Mutations of a minibinder against an NGN domain-containing protein from Saprospirales

The target was an NGN domain-containing protein from Saprospirales: MLNEEKWHVLQVKPRSEKKVGQRLRDLGFESCVPTQKQLRKWSDRKKLIDVVLFNNYVFVATDQQRRNEVYQVGNIFGYLQFGGRAALLTDKEVAMIKQFGHISEPVSISYDGFSRYDEVEIISGSLTGFRGIVTAVNGATRLQLALPSLHCFANVELKQTEIRRVTAH

The starting design was a 63-residue minibinder: SRYEEILQRLLDFFSGEQREQLIEVMKKYPGISLEEFVEKIKEEYGEDFGNRVKNIIEYLLKQ

Folding the sequences together gives this model.
């Protein structure tokens, strides 16, 4: 169907993500700018700040008829593409992304993936049911959750007792 | 130079395959103008990618 709404990715001017997201919602689009409150060092103390997780990205649900209407908002460079095709998020990926603001563990996004560790499934908390790859960094266990449509990974530090290994065939 | 600075900052907006594609065009056509660079990107990788590169270059030129 030419009118099927799908989740697209807009690349936007730096530090305009929330503004673009809100303006899109004002135009009647469903949009998402994932954030998480993270404790950051500031001078000689720590401050809780609201961090945009995907810098320069705004996620928007649109179809082919309204696709170009987004440019009315300003501050948009264009739609993200891979292999000459628009990057489209699955419903599962959007659901995962929306949960990052509801976990206490810091989330960071990386575009260089890891490939050879066993897959695990999260069994507690807001990310229950999602699967990822466990890695170890400086003695800390880190879970890497794939976002294939964005060609990236979200890195989350979790307690090992909150996951289980997925048994290979 | 201002030209080289713009191209280096442009790369910061891309990663993975797209960043490599920009670098390959920079190597294939050294010394071309920013306008010619955008046209080469459009020719090799399509209008949408080229237009996004153009929009980012225009943003960087205002800085």
């Amino acid at each position: 169907m030419l009118n099927e709404e799908k989740w697209h990715v807009l690349q936007v001017k730096p530090r305009s993500e929330k503004k673009v997201g809100q303006r899109l919602r004002d135009l009647g689009f469903e949009s998402c700018v994932p954030t998480q409150k993270q404790l950051r060092k500031w001078s000689d103390r720590k401050k809780l700040i609201d961090v945009v997780l995907f810098n320069n990205y705004v996620f928007v649900a649109t179809d082919q008829q309204r696709r170009n209407e987004v440019y009315q908002v300003g501050n948009i460079f264009g739609y993200l593409q891979f292999g000459g095709r628009a990057a489209l998020l699955t419903d599962k990926e959007v659901a995962m992304i929306k949960q990052f603001g509801h976990i206490s563990e810091p989330v960071s996004i990386s575009y260089d993936g890891f490939s050879r560790y066993d897959e695990v499934e999260i069994i507690s908390g807001s990310l229950t049911g999602f699967r990822g790859i466990v890695t170890a960094v400086n003695g800390a266990t880190r879970l890497q959750l794939a976002l294939p449509s964005l060609h990236c990974f979200a890195n989350v530090e979790l307690k090992q007792t909150e996951i289980r290994r997925v048994t290979a065939h | 130079s201002r030209y080289e600075e713009i191209l280096q900052r442009l790369l910061d907006f891309f990663s993975g395959e797209q960043r490599e594609q920009l670098i390959e065009v920079m190597k294939k056509y050294p010394g071309i103008s920013l306008e010619e660079f955008v046209e080469k990107i459009k020719e090799e990788y399509g209008e949408d990618f080229g237009n996004r590169v153009k929009n980012i270059i225009e943003y960087l030129l205002k800085q």

The site lay mainly on the target's strands and loops, around Phe77. Binder residues Phe13, in helix 1, and Arg52, Asn55, Ile56 and Tyr59, in helix 4, gathered around this aromatic residue, while the target's Gln11 and Gln81 provided hydrogen bonds. All structures and effects on binding were computed from a model's assessment of the interface, and none was measured. Each mutant was made from the working design, meaning the best binder sequence up to that point.

Predicted affinity with methionine in place of Ile56 stood far below that of the starting design. The isoleucine had rested against the target's Phe77, and the mutant could not be placed reliably on the target. A compact, branched side chain may have suited this spot better than a longer, flexible one.

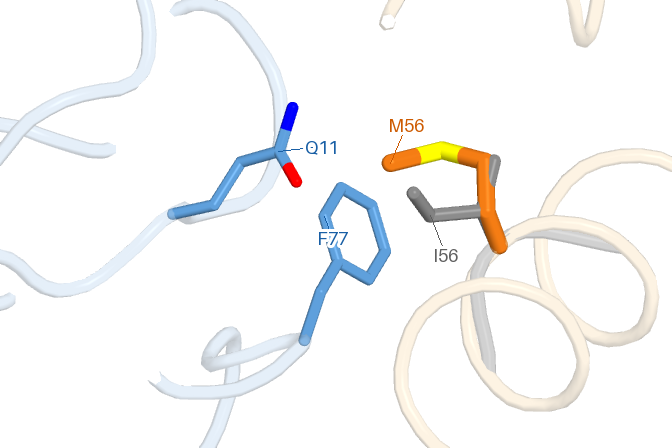
Methionine (orange) in place of Ile56 (gray), overlaid on the earlier pose, with target Gln11 and Phe77 (blue). Each close-up shows one of several predicted models, with close polar atoms joined by dashes; a bond that most other predictions lack is treated as absent in the text.

Introduced together, alanine in place of Ser15 and tryptophan in place of Tyr59 were a large setback for predicted binding. The serine, in a loop, had only grazed target Tyr111, whereas the tyrosine had lain against target Lys13, Pro14 and Phe77. No dependable complex emerged. The larger indole may have fitted poorly, although neither mutation was tested alone.

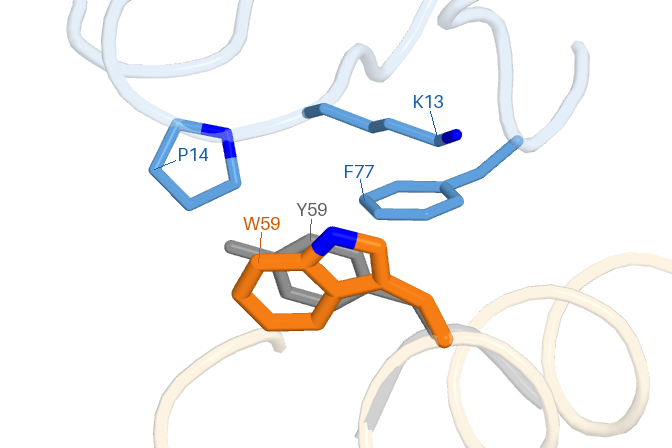
Tryptophan in place of Tyr59, overlaid on the earlier pose, with target Lys13, Pro14 and Phe77.

According to the structural model, glutamine in place of Phe13 with valine in place of Arg52 decreased binding. Both original residues had hydrogen-bonded to target Gln11 and touched target Phe77, and the phenylalanine had also covered target Pro14. The mutant's position was uncertain, but either mutation could have removed useful nonpolar packing.

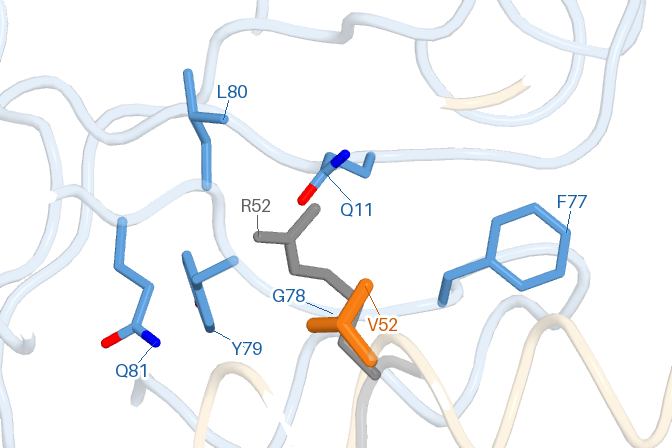
Valine in place of Arg52, with target Gln11 and Phe77 through Gln81.

Against the working design, glutamate in place of Arg52 and aspartate in place of Asn55 were predicted to make a much poorer binder. The arginine had hydrogen-bonded to the target backbone at Tyr79, and the asparagine at Phe77. Carboxylates cannot ordinarily donate hydrogen bonds, which may help explain why no convincing arrangement was found.

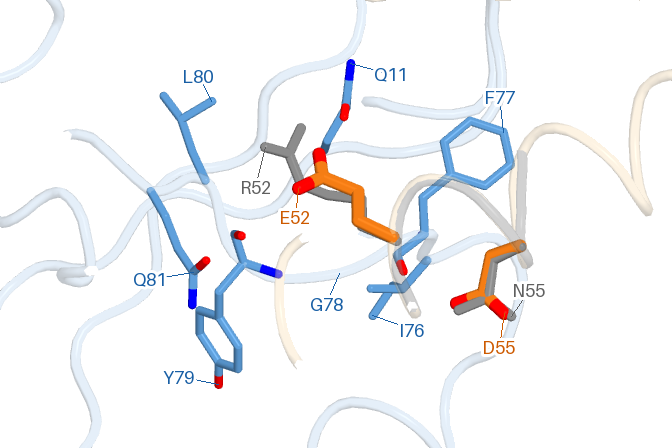
Glutamate and aspartate in place of Arg52 and Asn55, overlaid on the earlier pose, with target Gln11 and Ile76 through Gln81.

Computed affinity with serine in place of Arg52 and leucine in place of Asn55 fell below that of the working design. The model did not settle on a binding mode. Serine probably lacked the reach to pack against target Phe77 and Gly78, and a leucine side chain could not reproduce the asparagine's hydrogen bond. The share of each was unresolved.

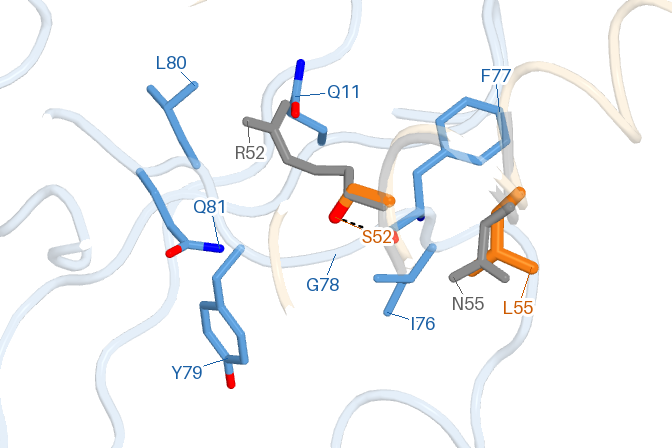
Serine and leucine in place of Arg52 and Asn55, with target Gln11 and Ile76 through Gln81.

Introduced into helix 4, asparagine in place of Asp48 was a setback for modelled binding. The aspartate had hydrogen-bonded to target Gln81, and the mutant had no reliable placement. Because the two side chains are nearly the same size, the negative charge appeared to matter. The starting sequence remained the working design.

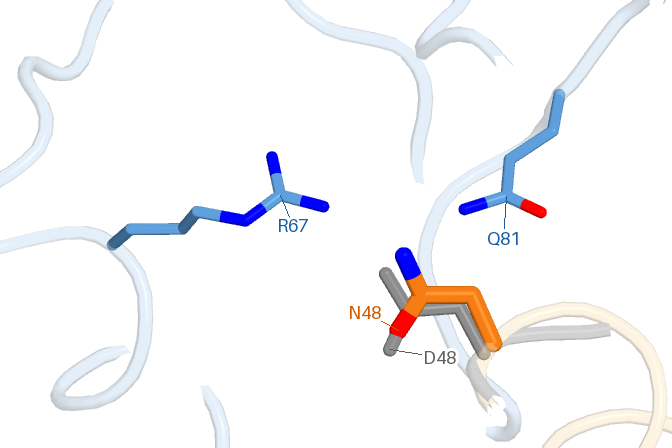
Asparagine in place of Asp48, overlaid on the earlier pose, with target Arg67 and Gln81.

In the model, lysine in place of Ser15 with glutamate in place of Gln21 increased binding. Where the serine had hardly reached the target, the lysine lay against target Tyr111 and hydrogen-bonded to the backbone of the target's Asn55, plausibly helped by its long chain and terminal amine. Position 21, in helix 2, made no consistent contact before or after. Binder Glu17 and Gln18 also gained packing against target Phe82, and Glu17 a hydrogen bond to target His151. Both mutations were carried forward.

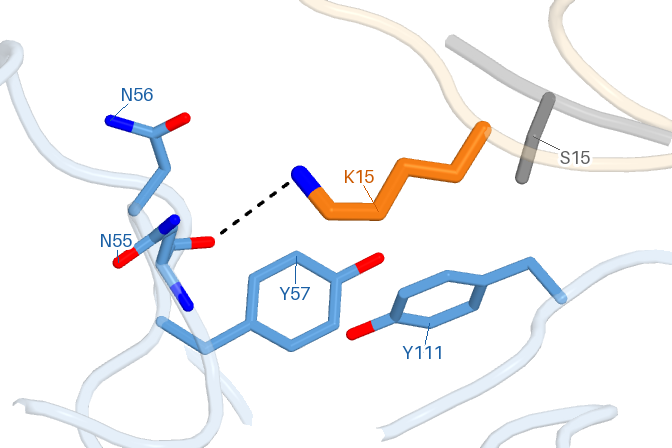
Lysine in place of Ser15, with target Asn55, Asn56, Tyr57 and Tyr111.

Compared with this new working design, proline in place of Glu17 was predicted to give a better binder, and it was retained. The proline gave up the hydrogen bond to target His151 but still packed against that residue and target Phe82. Its ring may have suited these aromatic neighbours while steadying the start of helix 2. Elsewhere, binder Asp48 traded a backbone hydrogen bond with target Gln81 for a salt bridge with target Arg67.

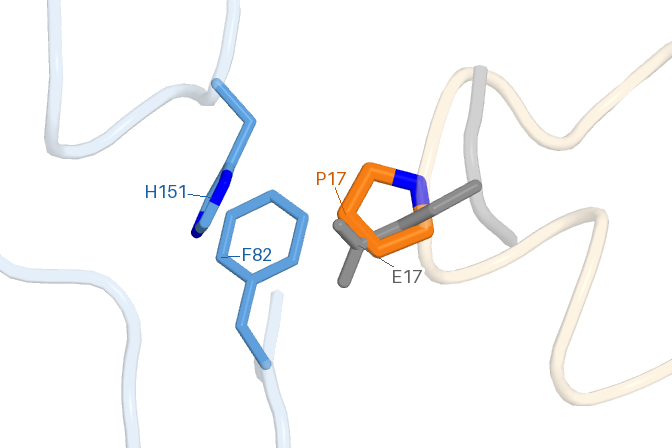
Proline in place of Glu17, with target Phe82 and His151.

Expected affinity with leucine in place of Phe14 and isoleucine in place of Arg52 stood above that of the working design. Loop position 14 only brushed target Gln11 in either form. The isoleucine kept the packing against target Phe77 and Gly78 but lost the arginine's hydrogen bonds, which were thus dispensable in this setting. Binder Gln18 took over from Phe13 in hydrogen-bonding to target Gln11, and binder Phe49 came to rest against target Gln81. The gain could not be assigned to either mutation, and both were kept.

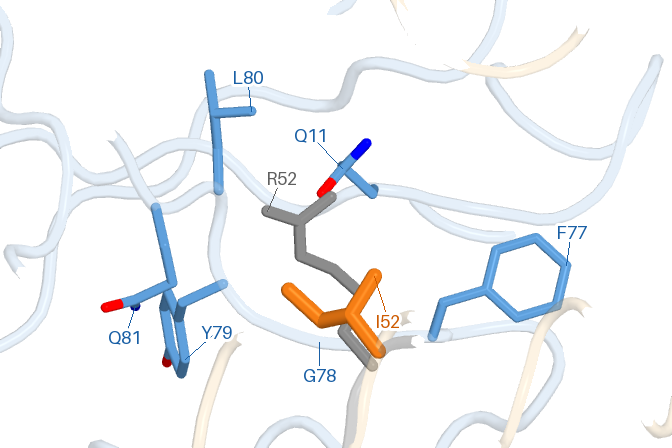
Isoleucine in place of Arg52, with target Gln11 and Phe77 through Gln81.

As a pair, threonine in place of Phe13 and isoleucine in place of Gly16 were a severe setback for predicted binding. The phenylalanine had spanned target Pro14, Asn56 and Phe77, whereas the small threonine held no lasting contact. The isoleucine reached target Asp112, where the loop glycine had merely skimmed target Tyr111. Loss of the aromatic ring was a likely cause, though the loop may also have needed glycine's flexibility.

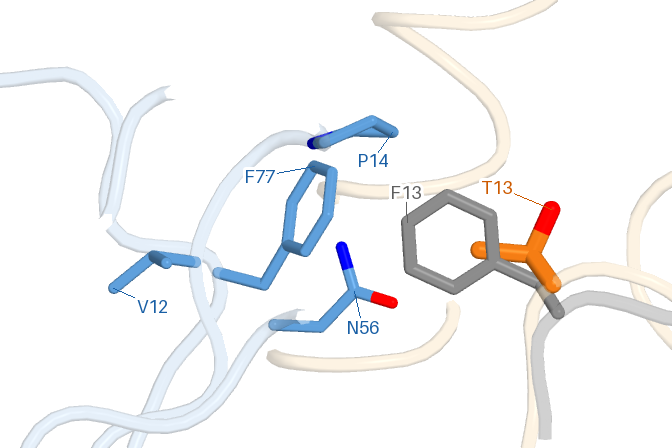
Threonine in place of Phe13, with target Val12, Pro14, Asn56 and Phe77.

According to the model, leucine in place of Pro17 sharply decreased binding. The proline had sat against target Phe82 and His151, and the mutant yielded no trustworthy complex. Since glutamate had also been accommodated here, the fault may have lain in leucine's branched bulk as well as in lost rigidity.

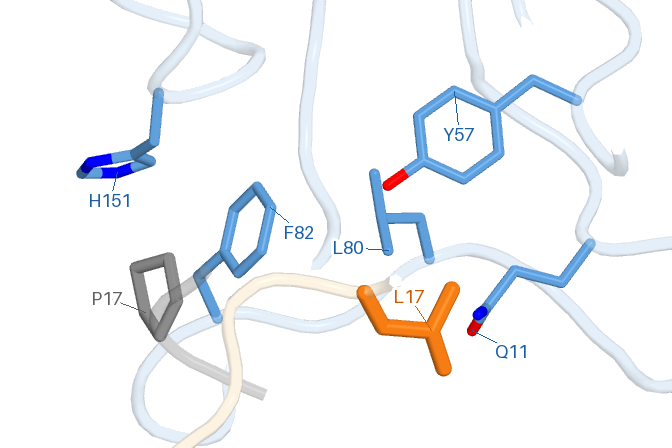
Leucine in place of Pro17, overlaid on the earlier pose, with target residues including Phe82 and His151.

Relative to the working design, isoleucine in place of Pro17 and leucine in place of Asp48 were predicted to leave a far poorer binder. The original residues had touched target Phe82 and His151, and target Gln81, respectively, and the new contacts could not be established. The result agreed with the earlier losses from a branched residue at position 17 and an uncharged one at position 48.

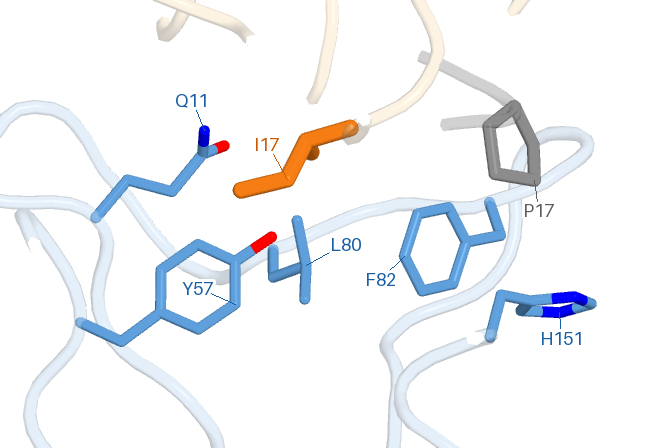
Isoleucine in place of Pro17, overlaid on the earlier pose, with target residues including Phe82 and His151.

Modelled affinity with threonine in place of Gln18 dropped far below that of the working design. From helix 2, the glutamine had hydrogen-bonded to target Gln11 and packed against target Leu80 and Phe82. Threonine kept only the Phe82 contact, probably because it was too short to bridge these residues. Binder Phe49 also parted from target Gln81.

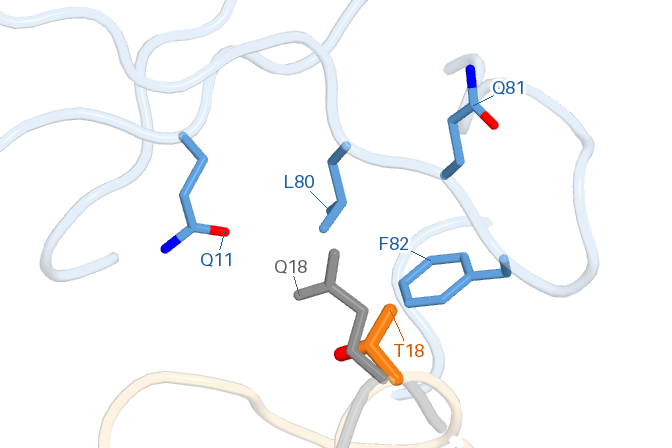
Threonine in place of Gln18, with target Gln11, Leu80, Gln81 and Phe82.

Made together, serine in place of Lys15 and leucine in place of Gln18 were a major setback for computed binding. The mutations removed the side chains that had hydrogen-bonded to the target's Asn55 backbone and Gln11, and the binder's placement became uncertain. Those polar links may have helped to orient the loop and helix 2.

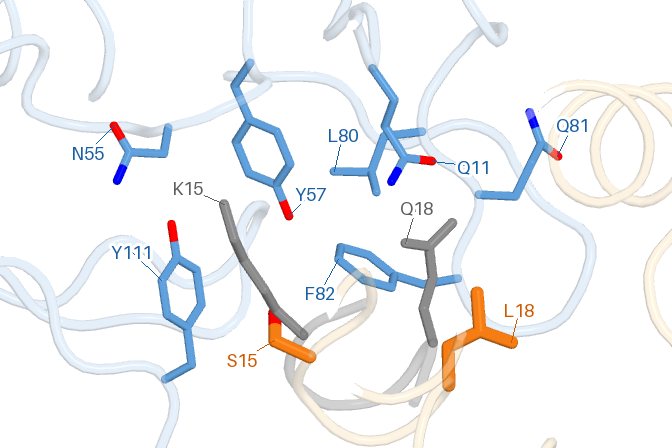
Serine and leucine in place of Lys15 and Gln18, overlaid on the earlier pose, with target residues including Gln11, Asn55, Phe82 and Tyr111.

The model indicated that glutamine in place of Glu21 greatly decreased binding. Although it had lacked a steady contact when first introduced, the glutamate by now hydrogen-bonded to the backbone of target Gly83. The restored glutamine made no stable contact, and binder Phe49 lost its packing against target Gln81. A carboxylate may have been the stronger acceptor for that backbone.

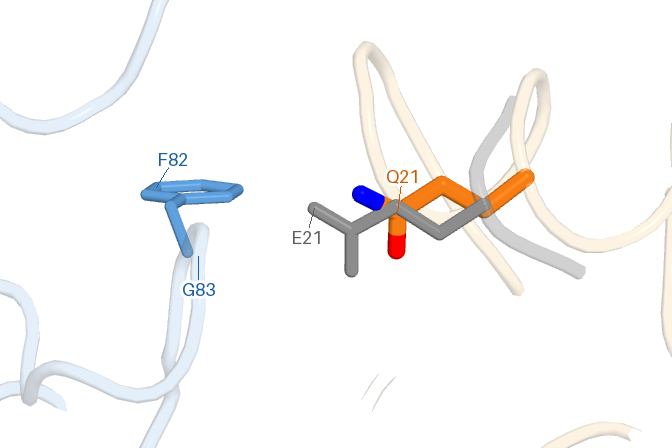
Glutamine in place of Glu21, with target Phe82 and Gly83.

Against the working design, isoleucine in place of Leu14 and glutamate in place of Gln18 were expected to give a much weaker binder. The leucine had scarcely met target Gln11, whereas the glutamine had hydrogen-bonded to it. No reliable complex was obtained. A charge beside the nonpolar target residues Leu80 and Phe82 may have been costly, but an effect of isoleucine on the loop could not be excluded.

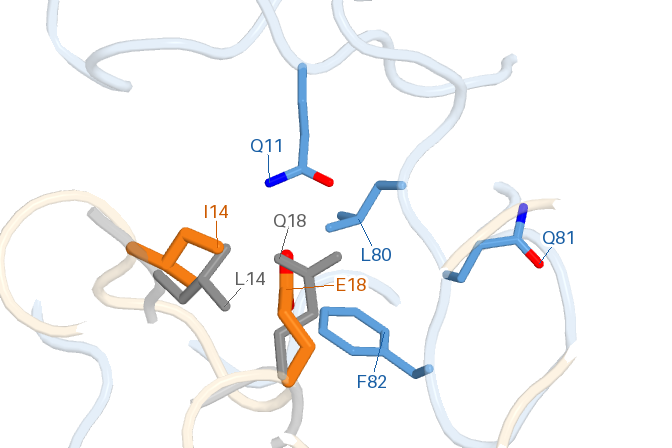
Isoleucine and glutamate in place of Leu14 and Gln18, overlaid on the earlier pose, with target Gln11, Leu80, Gln81 and Phe82.

Predicted affinity with serine in place of Lys15 and glutamate in place of Lys27 stood below that of the working design. The serine still touched target Tyr111 but lacked the hydrogen bond to the target's Asn55 backbone. Position 27, in helix 2, had no regular contact in either form. The missing bond was the simpler explanation, although the charge reversal may have contributed.

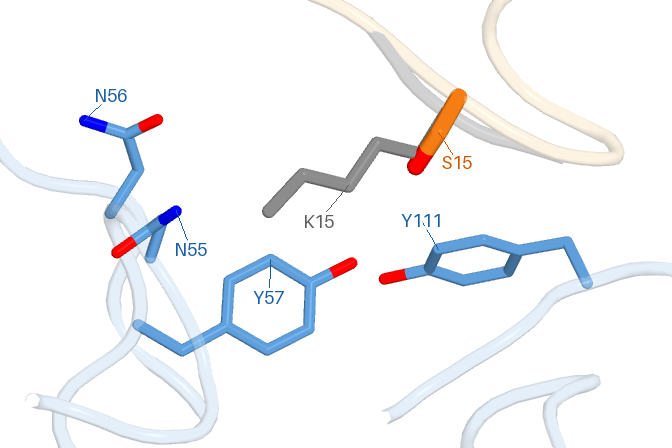
Serine in place of Lys15, with target Asn55, Asn56, Tyr57 and Tyr111.

Introduced into helix 4, methionine in place of Phe49 was an improvement for predicted binding and was adopted. Both side chains packed against target Gln81, so the contacts did not explain the gain.

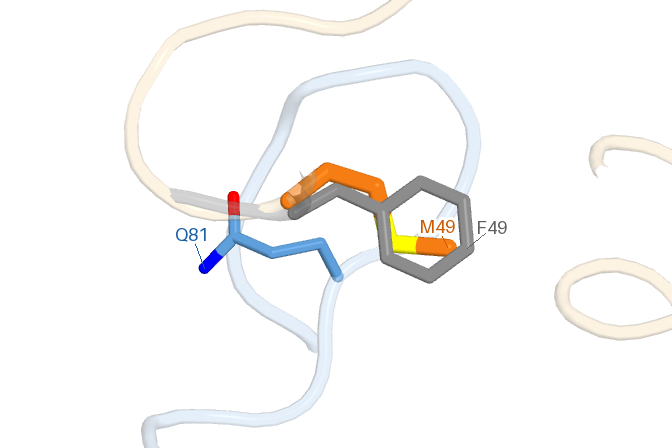
Methionine in place of Phe49, with target Gln81.

The best design overall carried Leu14, Lys15, Pro17, Glu21, Met49 and Ile52. Its interface was modelled with confidence, and it was predicted to bind far better than the starting design. Its sequence was: SRYEEILQRLLDFLKGPQREELIEVMKKYPGISLEEFVEKIKEEYGEDMGNIVKNIIEYLLKQ

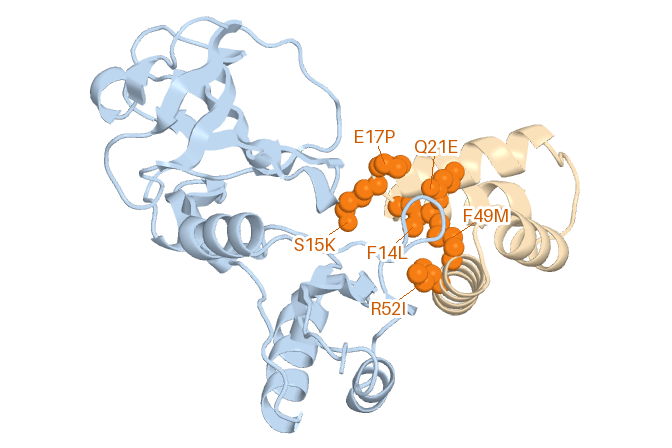
The final complex, with the target in pale blue, the binder in pale orange and side chains that differ from the start as orange spheres.

The predictions favored a binder that enclosed target Phe77 and neighbouring Pro14, using aromatic Phe13 and Tyr59, branched Ile52 and Ile56, and a hydrogen bond from Asn55 to the target backbone. They also favored a second group of contacts from the loop and helix 2: a long Lys15 reaching target Asn55 and Tyr111, a compact Pro17 against target Phe82 and His151, a neutral Gln18 amide for target Gln11, and an acidic Glu21 for the backbone of target Gly83. Near target Arg67 and Gln81, they preferred an acidic Asp48 beside a flexible Met49.

The predictions argued against methionine at binder position 56, leucine at 17, a shorter side chain at 18, and amides in place of the acids at 21 and 48. Polar residues at 13, serine at 15, tryptophan at 59, and small or acidic residues at 52 were also disfavored, though only on the evidence of paired mutations.